# Point mutations in a minibinder against Nematocida TSR2

The starting design was a 93-residue minibinder that laid two helices across a largely helical face of its target, the pre-rRNA-processing protein TSR2 from Nematocida. All structures and binding outcomes described here were computed, not measured.

Target sequence: MLGVDASSKLFFTAIMGWEPITDMIEEGLAPEEIDVISASISDTLSEFGRINKTDSIVLDLEDFLHSVFEEYGVSVSDELLSELVELVMKIHNTKNKNRE

Starting binder sequence: SNPFNLSEAEYRQAVAAFHYLEARLDLLAAVIGRTKEKIDDLERTGGDPAERDRLIGMHASLIAQHRRLFETKERVRLRIEAYEAREAARRGN

Backbone model:
Amino acid sequence: MLGVDASSKLFFTAIMGWEPITDMIEEGLAPEEIDVISASISDTLSEFGRINKTDSIVLDLEDFLHSVFEEYGVSVSDELLSELVELVMKIHNTKNKNRE
Amino acid sequence: SNPFNLSEAEYRQAVAAFHYLEARLDLLAAVIGRTKEKIDDLERTGGDPAERDRLIGMHASLIAQHRRLFETKERVRLRIEAYEAREAARRGN
Repeated sequence: MLGVDASSKLFFTAIMGWEPITDMIEEGLAPEEIDVISASISDTLSEFGRINKTDSIVLDLEDFLHSVFEEYGVSVSDELLSELVELVMKIHNTKNKNRE
Repeated sequence: SNPFNLSEAEYRQAVAAFHYLEARLDLLAAVIGRTKEKIDDLERTGGDPAERDRLIGMHASLIAQHRRLFETKERVRLRIEAYEAREAARRGN
């Protein structure tokens, strides 16, 4: 069993519900790779509380995810990437409501 | 069981965790490299200094993540090696 935390599982679920993911899986993106992406998002965001759309971490997350998908040979439009970032931010901010 | 020793099931989980950590480290190394390339391109072309500074911060954060994961992987590796050494000694009797 991989030592994946609860946040990573929520990000995995967000990715699995993101429109382009079905096509990526058909093109060869493995569940293990989605696990790695999910855990990396969790680690990237672990030091931040609630995130506003204007925070620089949003741009960092966009650049991070863009580079991640390029590493797996997947070209993702800016619009689709922004949708994933919004899903990820919603999950992260919901988890951090008690930190206000 | 002994709380200081891995069971066989815990050993199998540690091996899976080790390979998972290797995959994460490889991905982080690739992203670190791409981030460095972006920084170098901005410096070469005289690009926006604010964007360059943002990417430098991101690059440092990614290196710190990589270091933490590497340290975790090494702890897992040592536990795996300890189990394997105990099993080799037990079977050598």

Binder helix 1 set Y20, L27 and V31 against a hydrophobic surface that included target V4, V36, F64, V68 and Y72, while M58 and L62 reached target F64 from helix 2. Around these contacts, binder R24, R34, R54 and R68 formed salt bridges with acidic target residues. Each round made one mutation in the running best, initially the starting design.

## Round 1: R68S

Binder R68, on helix 2, formed a salt bridge with target E47. With R68S, predicted binding fell sharply. No reliable pose emerged, possibly because serine was too short and lacked the charge to hold E47. The mutation was not kept.

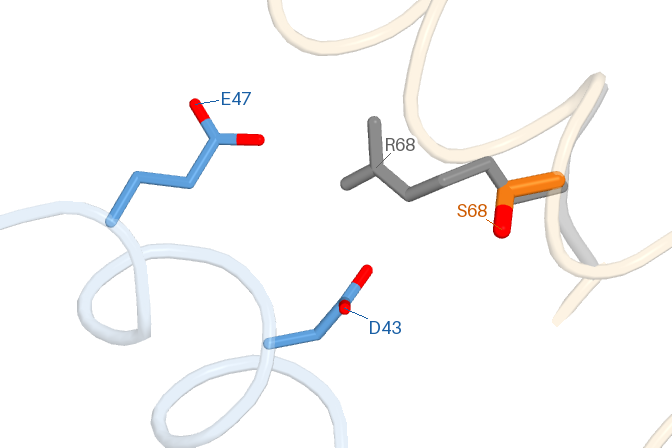
R68S overlaid on the earlier pose, with the old side chain in gray, the new one in orange and target D43 and E47 in blue. Dashes in these pictures mark polar contacts in a single prediction; the text counts only contacts that most of the models share.

## Round 2: E51S

Binder E51, on helix 2, lay close to the like charge of target D63. Introducing E51S brought a large decline in computed binding, and it was discarded. The variant could not be placed with confidence. Removing a repulsion would ordinarily help, so the contacts did not explain this result.

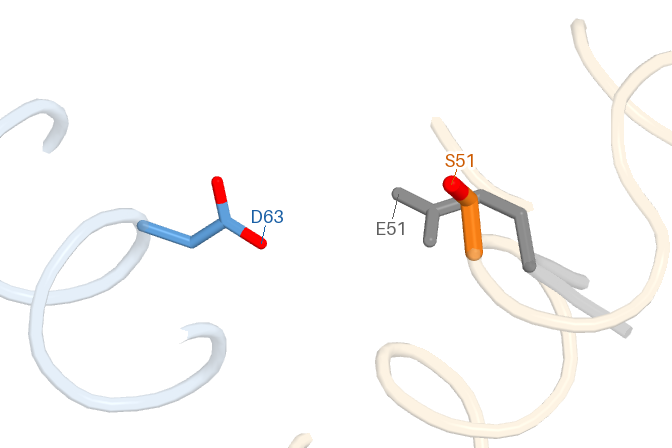
E51S overlaid on the earlier pose, beside target D63.

## Round 3: L27I

Binder L27, on helix 1, rested against target V36, V68 and Y72. L27I amounted to a large predicted loss and was dropped. The binding mode became uncertain. Isoleucine is just as large but branches nearer the backbone, which suggested that shape mattered here as well as hydrophobicity.

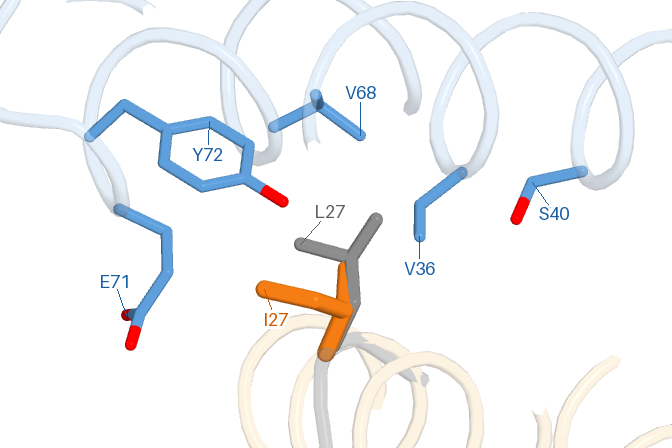
L27I overlaid on the earlier pose, among target V36, V68 and Y72.

## Round 4: Q65N

Binder Q65, on helix 2, made a hydrogen bond to target T44. The Q65N variant was expected to bind far less strongly and was set aside. It had no well-defined placement, perhaps because an amide on a shorter side chain could not reach T44.

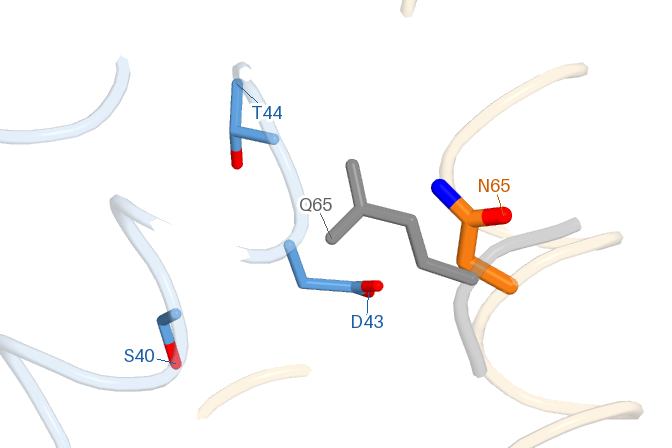
Q65N overlaid on the earlier pose, near target S40, D43 and T44.

## Round 5: A16L

Binder A16, on helix 1, had no consistent target contact. In the prediction, the A16L variant engaged the target much less strongly than the running best, which was retained. Its pose was unresolved. The added bulk may have crowded its surroundings, but the contacts offered no explanation.

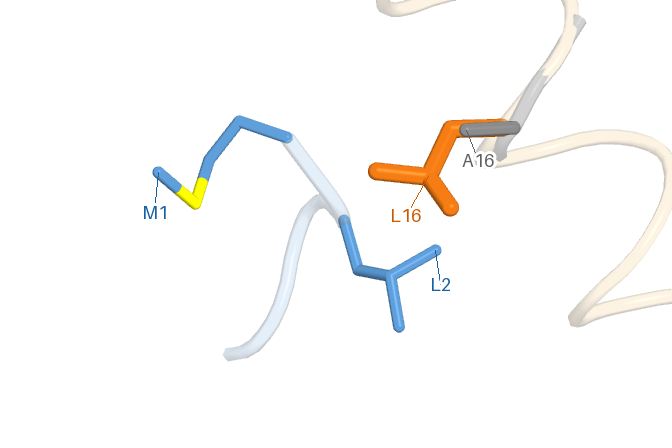
A16L overlaid on the earlier pose, near target M1 and L2.

## Round 6: L28N

Binder L28, on helix 1, also lacked a lasting contact with the target. With L28N, modelled binding dropped steeply, so leucine stayed. No dependable complex was obtained. Leucine may have supported the binder's own packing, a role poorly suited to polar asparagine.

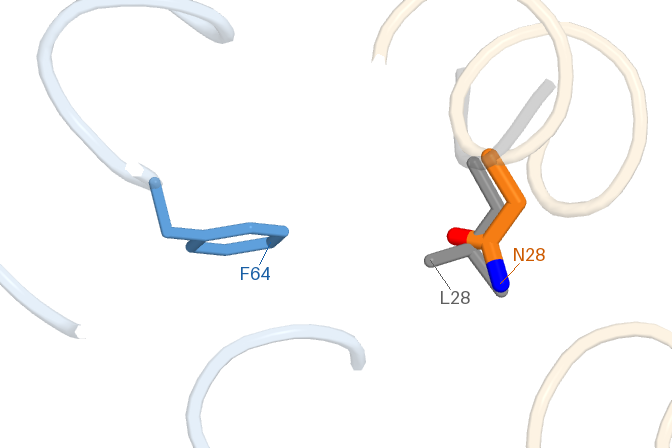
L28N overlaid on the earlier pose, near target F64.

## Round 7: R34M

Binder R34, on helix 1, lay against target S67 and E70 and formed salt bridges with E70 and E71. Introducing R34M produced a large predicted decline, and it was rejected. The binder's position became unclear, plausibly because methionine offered a long side chain but no charge for the two glutamates.

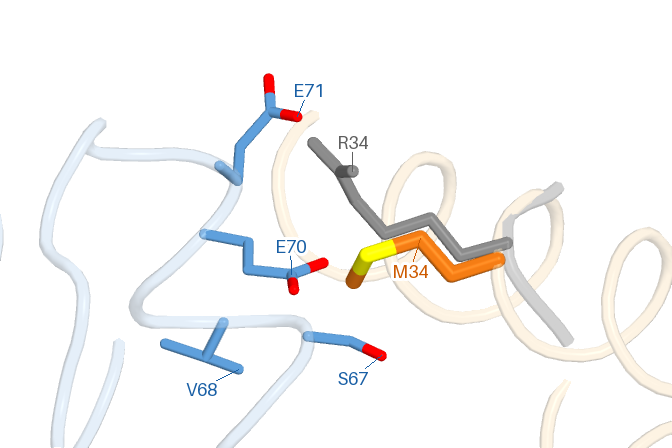
R34M overlaid on the earlier pose, beside target S67, E70 and E71.

## Round 8: L27R

This mutation replaced binder L27 where it met target V36, V68 and Y72. L27R represented a heavy loss in computed binding and was not adopted. No convincing pose was found. A charge would probably be costly to bury on this hydrophobic patch, even on an acidic target.

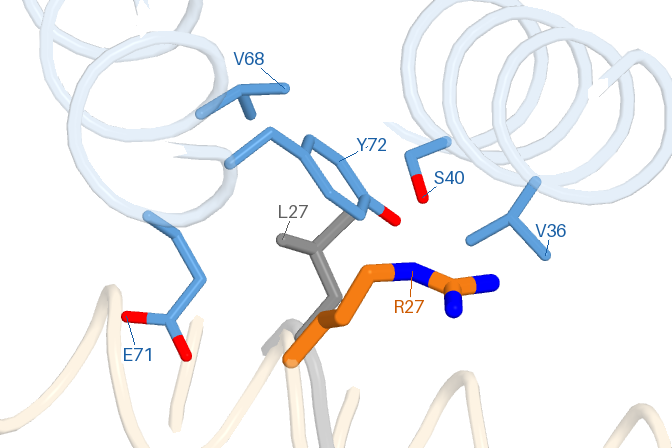
L27R overlaid on the earlier pose, among target V36, V68, E71 and Y72.

## Round 9: A30P

Binder A30 sat against target E71 from within helix 1. The A30P variant was predicted to bind much more weakly and was discarded. Its placement was unreliable. Proline lacks the backbone amide hydrogen that a helix needs and may have distorted this stretch of the interface.

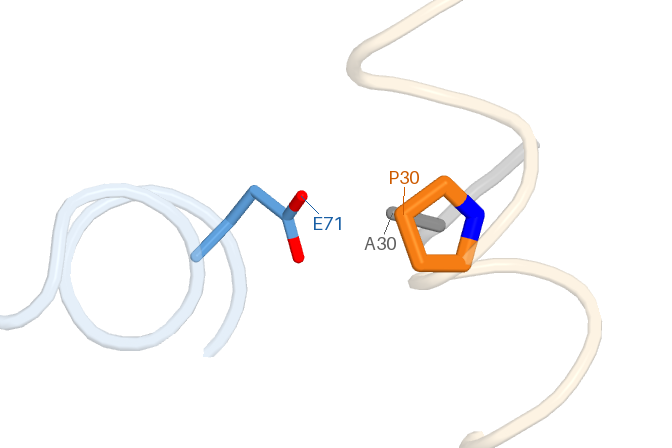
A30P overlaid on the earlier pose, beside target E71.

## Round 10: V31A

Binder V31, on helix 1, contacted target F64 and S67. As modelled, the V31A variant engaged the target far less strongly than the running best, so valine remained. No clear binding mode emerged, and removing two methyl groups may have left a gap over F64.

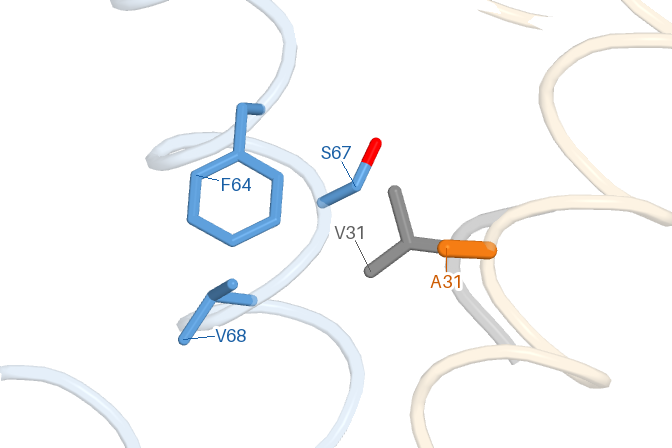
V31A overlaid on the earlier pose, facing target F64, S67 and V68.

## Round 11: L28K

Lysine replaced binder L28, which had no regular partner on the target. With L28K, predicted binding went down sharply, and the mutation was dropped. The pose was again uncertain. Together with L28N, this suggested a need for a hydrophobic residue here, perhaps to stabilize the binder's fold.

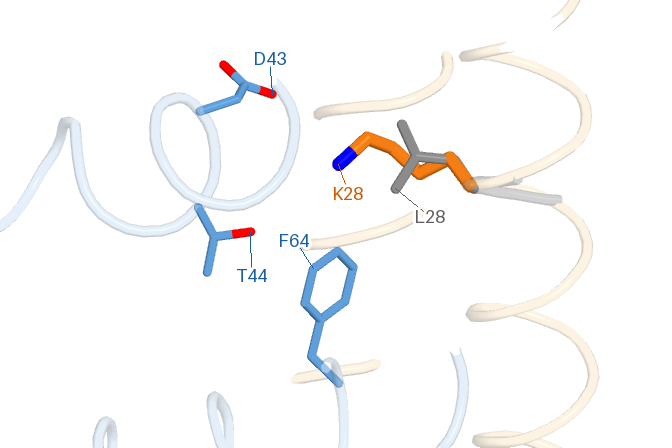
L28K overlaid on the earlier pose, near target D43, T44 and F64.

## Round 12: Y20H

Binder Y20, on helix 1, lay against target V4, D35 and V36 and made a hydrogen bond to the D35 backbone. Introducing Y20H gave a large improvement in predicted binding, and the variant became the running best.

H20 only grazed target G3, V4, D35, V36 and A39, while binder A23 gained a contact with target V36. The smaller ring may have let helix 1 settle more comfortably, outweighing the loss of tyrosine's own contacts.

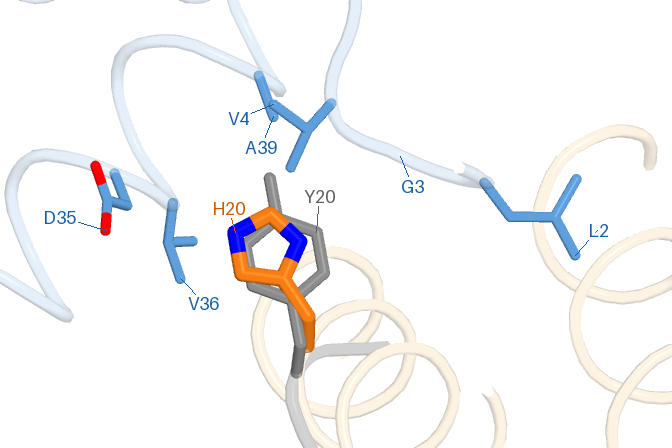
Y20H among target L2, G3, V4, D35, V36 and A39.

## Round 13: R24H

In the Y20H design, binder R24 on helix 1 touched target G3 and A39, made a hydrogen bond to the G3 backbone and formed a salt bridge with D43. R24H was a large loss for modelled binding and was not kept. No trustworthy pose resulted. Histidine, shorter and mostly neutral, probably could not span these partners.

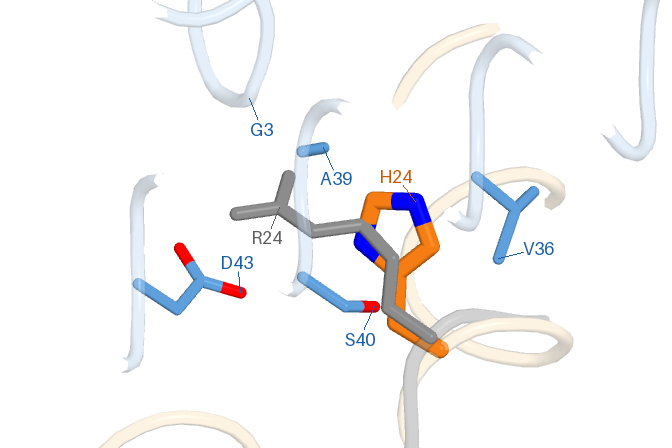
R24H overlaid on the earlier pose, near target G3, A39 and D43.

## Round 14: M58N

Binder M58, on helix 2, stretched across target D60, D63 and F64. The M58N variant was expected to bind far more weakly and was rejected. Its orientation was unresolved. Short, polar asparagine was presumably a poor replacement for methionine against the aromatic ring.

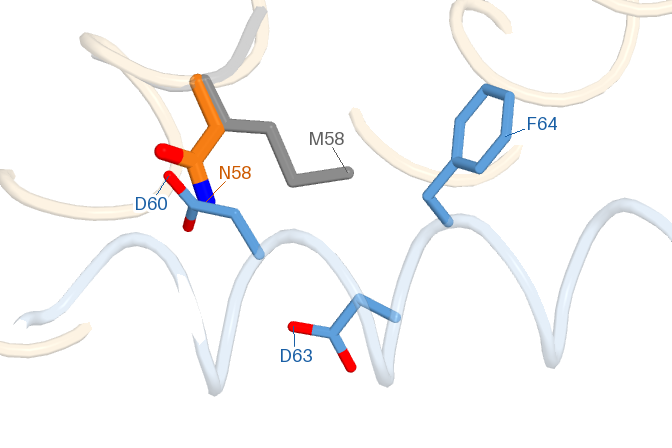
M58N overlaid on the earlier pose, facing target D60, D63 and F64.

## Round 15: Q65R

Binder Q65 now rested on target D43 and T44, keeping its hydrogen bond to T44. The Q65R variant was computed to engage the target much less strongly than the running best, so glutamine stayed. It could not be positioned reliably. Alongside Q65N, this suggested that glutamine's reach and hydrogen-bond geometry mattered more than a charge matched to nearby acids.

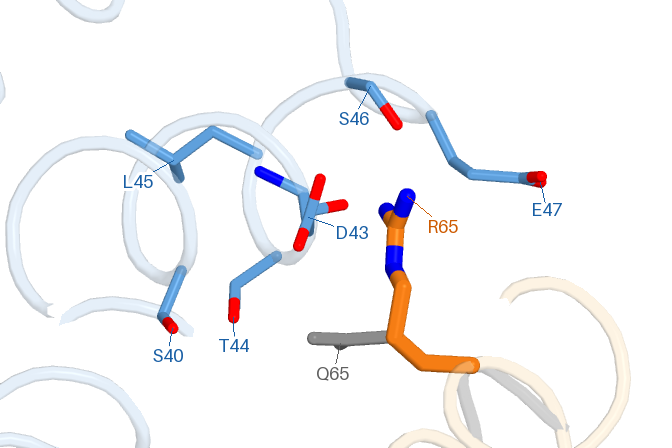
Q65R overlaid on the earlier pose, near target D43, T44 and E47.

## Round 16: S61R

Binder S61, on helix 2, made no persistent target contact. With S61R, predicted binding went up, and the mutation joined Y20H in the running best. R61 formed a salt bridge with target D60. Arginine probably crossed a gap that serine could not, adding a charge pair at a previously unused position.

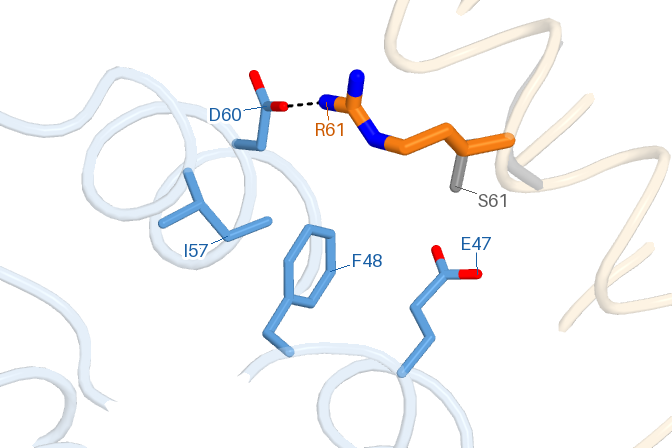
S61R near target E47, F48, I57 and D60.

## Round 17: L27P

In the Y20H/S61R design, binder L27 lay against target V68 and E71. Introducing L27P caused a steep decline in computed binding, and it was discarded. The binder took a different pose, in which P27 merely brushed E71. Proline likely both removed hydrophobic packing and disturbed helix 1.

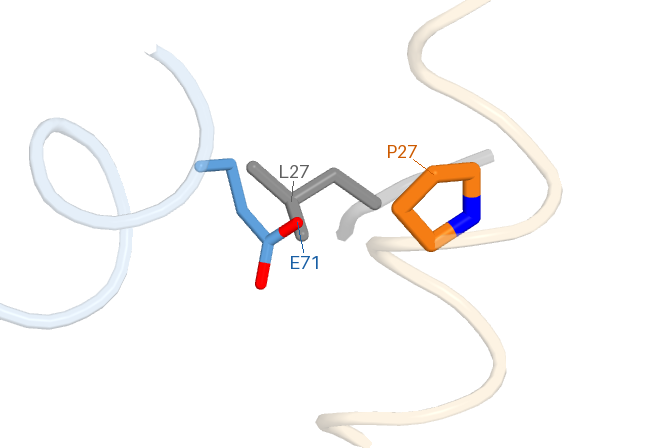
L27P beside target E71, with the earlier binder overlaid on the new pose.

## Round 18: R54Y

Binder R54, on helix 2, contacted target S56 and L59 and formed salt bridges with D60 and D63. R54Y amounted to a large predicted loss and was set aside. The complex was poorly defined, probably because neutral tyrosine could not replace the charge pairing with either aspartate.

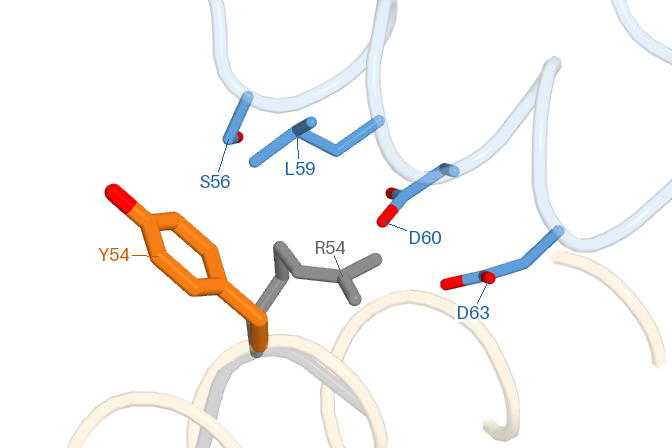
R54Y overlaid on the earlier pose, near target S56, L59, D60 and D63.

## Round 19: V31I

Binder V31 still sat against target F64 and S67. The V31I variant was predicted to bind far less strongly and was not carried forward.

I31 kept both partners, but the pose shifted. Binder R34 lost its packing against target E70, binder L62 lost target F64, and a salt bridge between binder K38 and target D63 disappeared. One extra methyl group may have wedged the surfaces out of register. Taken with V31A, this pointed to a site closely fitted to valine.

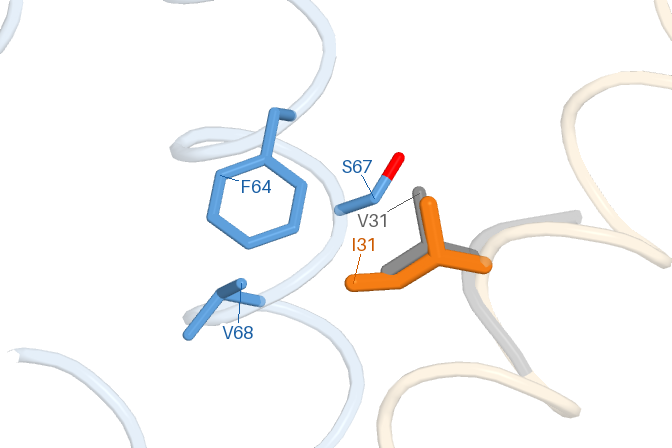
V31I facing target F64, S67 and V68.

## The Y20H/S61R design

The best design overall was Y20H/S61R, with a confidently modelled interface and much better predicted binding than the starting design.

Final binder sequence: SNPFNLSEAEYRQAVAAFHHLEARLDLLAAVIGRTKEKIDDLERTGGDPAERDRLIGMHARLIAQHRRLFETKERVRLRIEAYEAREAARRGN

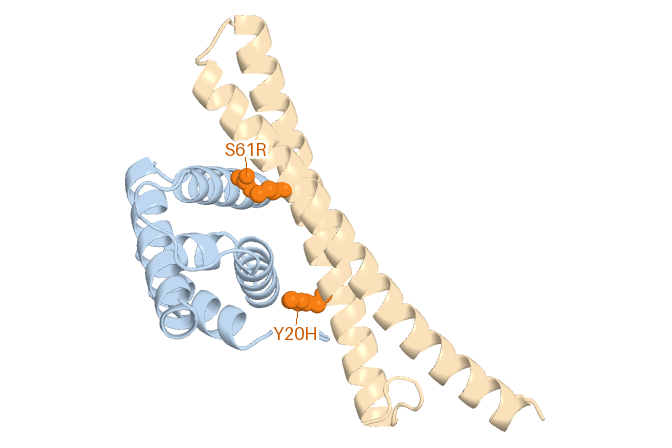
The final complex, with the target in pale blue, the binder in pale orange and the Y20H/S61R side chains as orange spheres.

The predictions favored a closely fitted hydrophobic center, with binder L27 on target V68 and binder V31, M58 and L62 around target F64. Small binder residues A17, A23 and A30 met target L2, V36 and E71, respectively. Histidine was preferred to tyrosine at binder position 20, and glutamine suited position 65, opposite target T44.

Around that center, the predictions favored long, positive side chains facing the target's acids: binder R24 with D43, R34 with E70 and E71, R54 with D60 and D63, and R61 with D60. Binder K38 also paired with target D63, although it was never varied.

Predicted binding suffered from replacing the interface arginines, changing size or shape at binder positions 27, 31 and 65, putting polar residues at 27, 28 or 58, and placing proline in helix 1. The predictions also favored retaining binder A16, E51 and R68, although these were tested only in the starting design and made no steady target contact in the final one.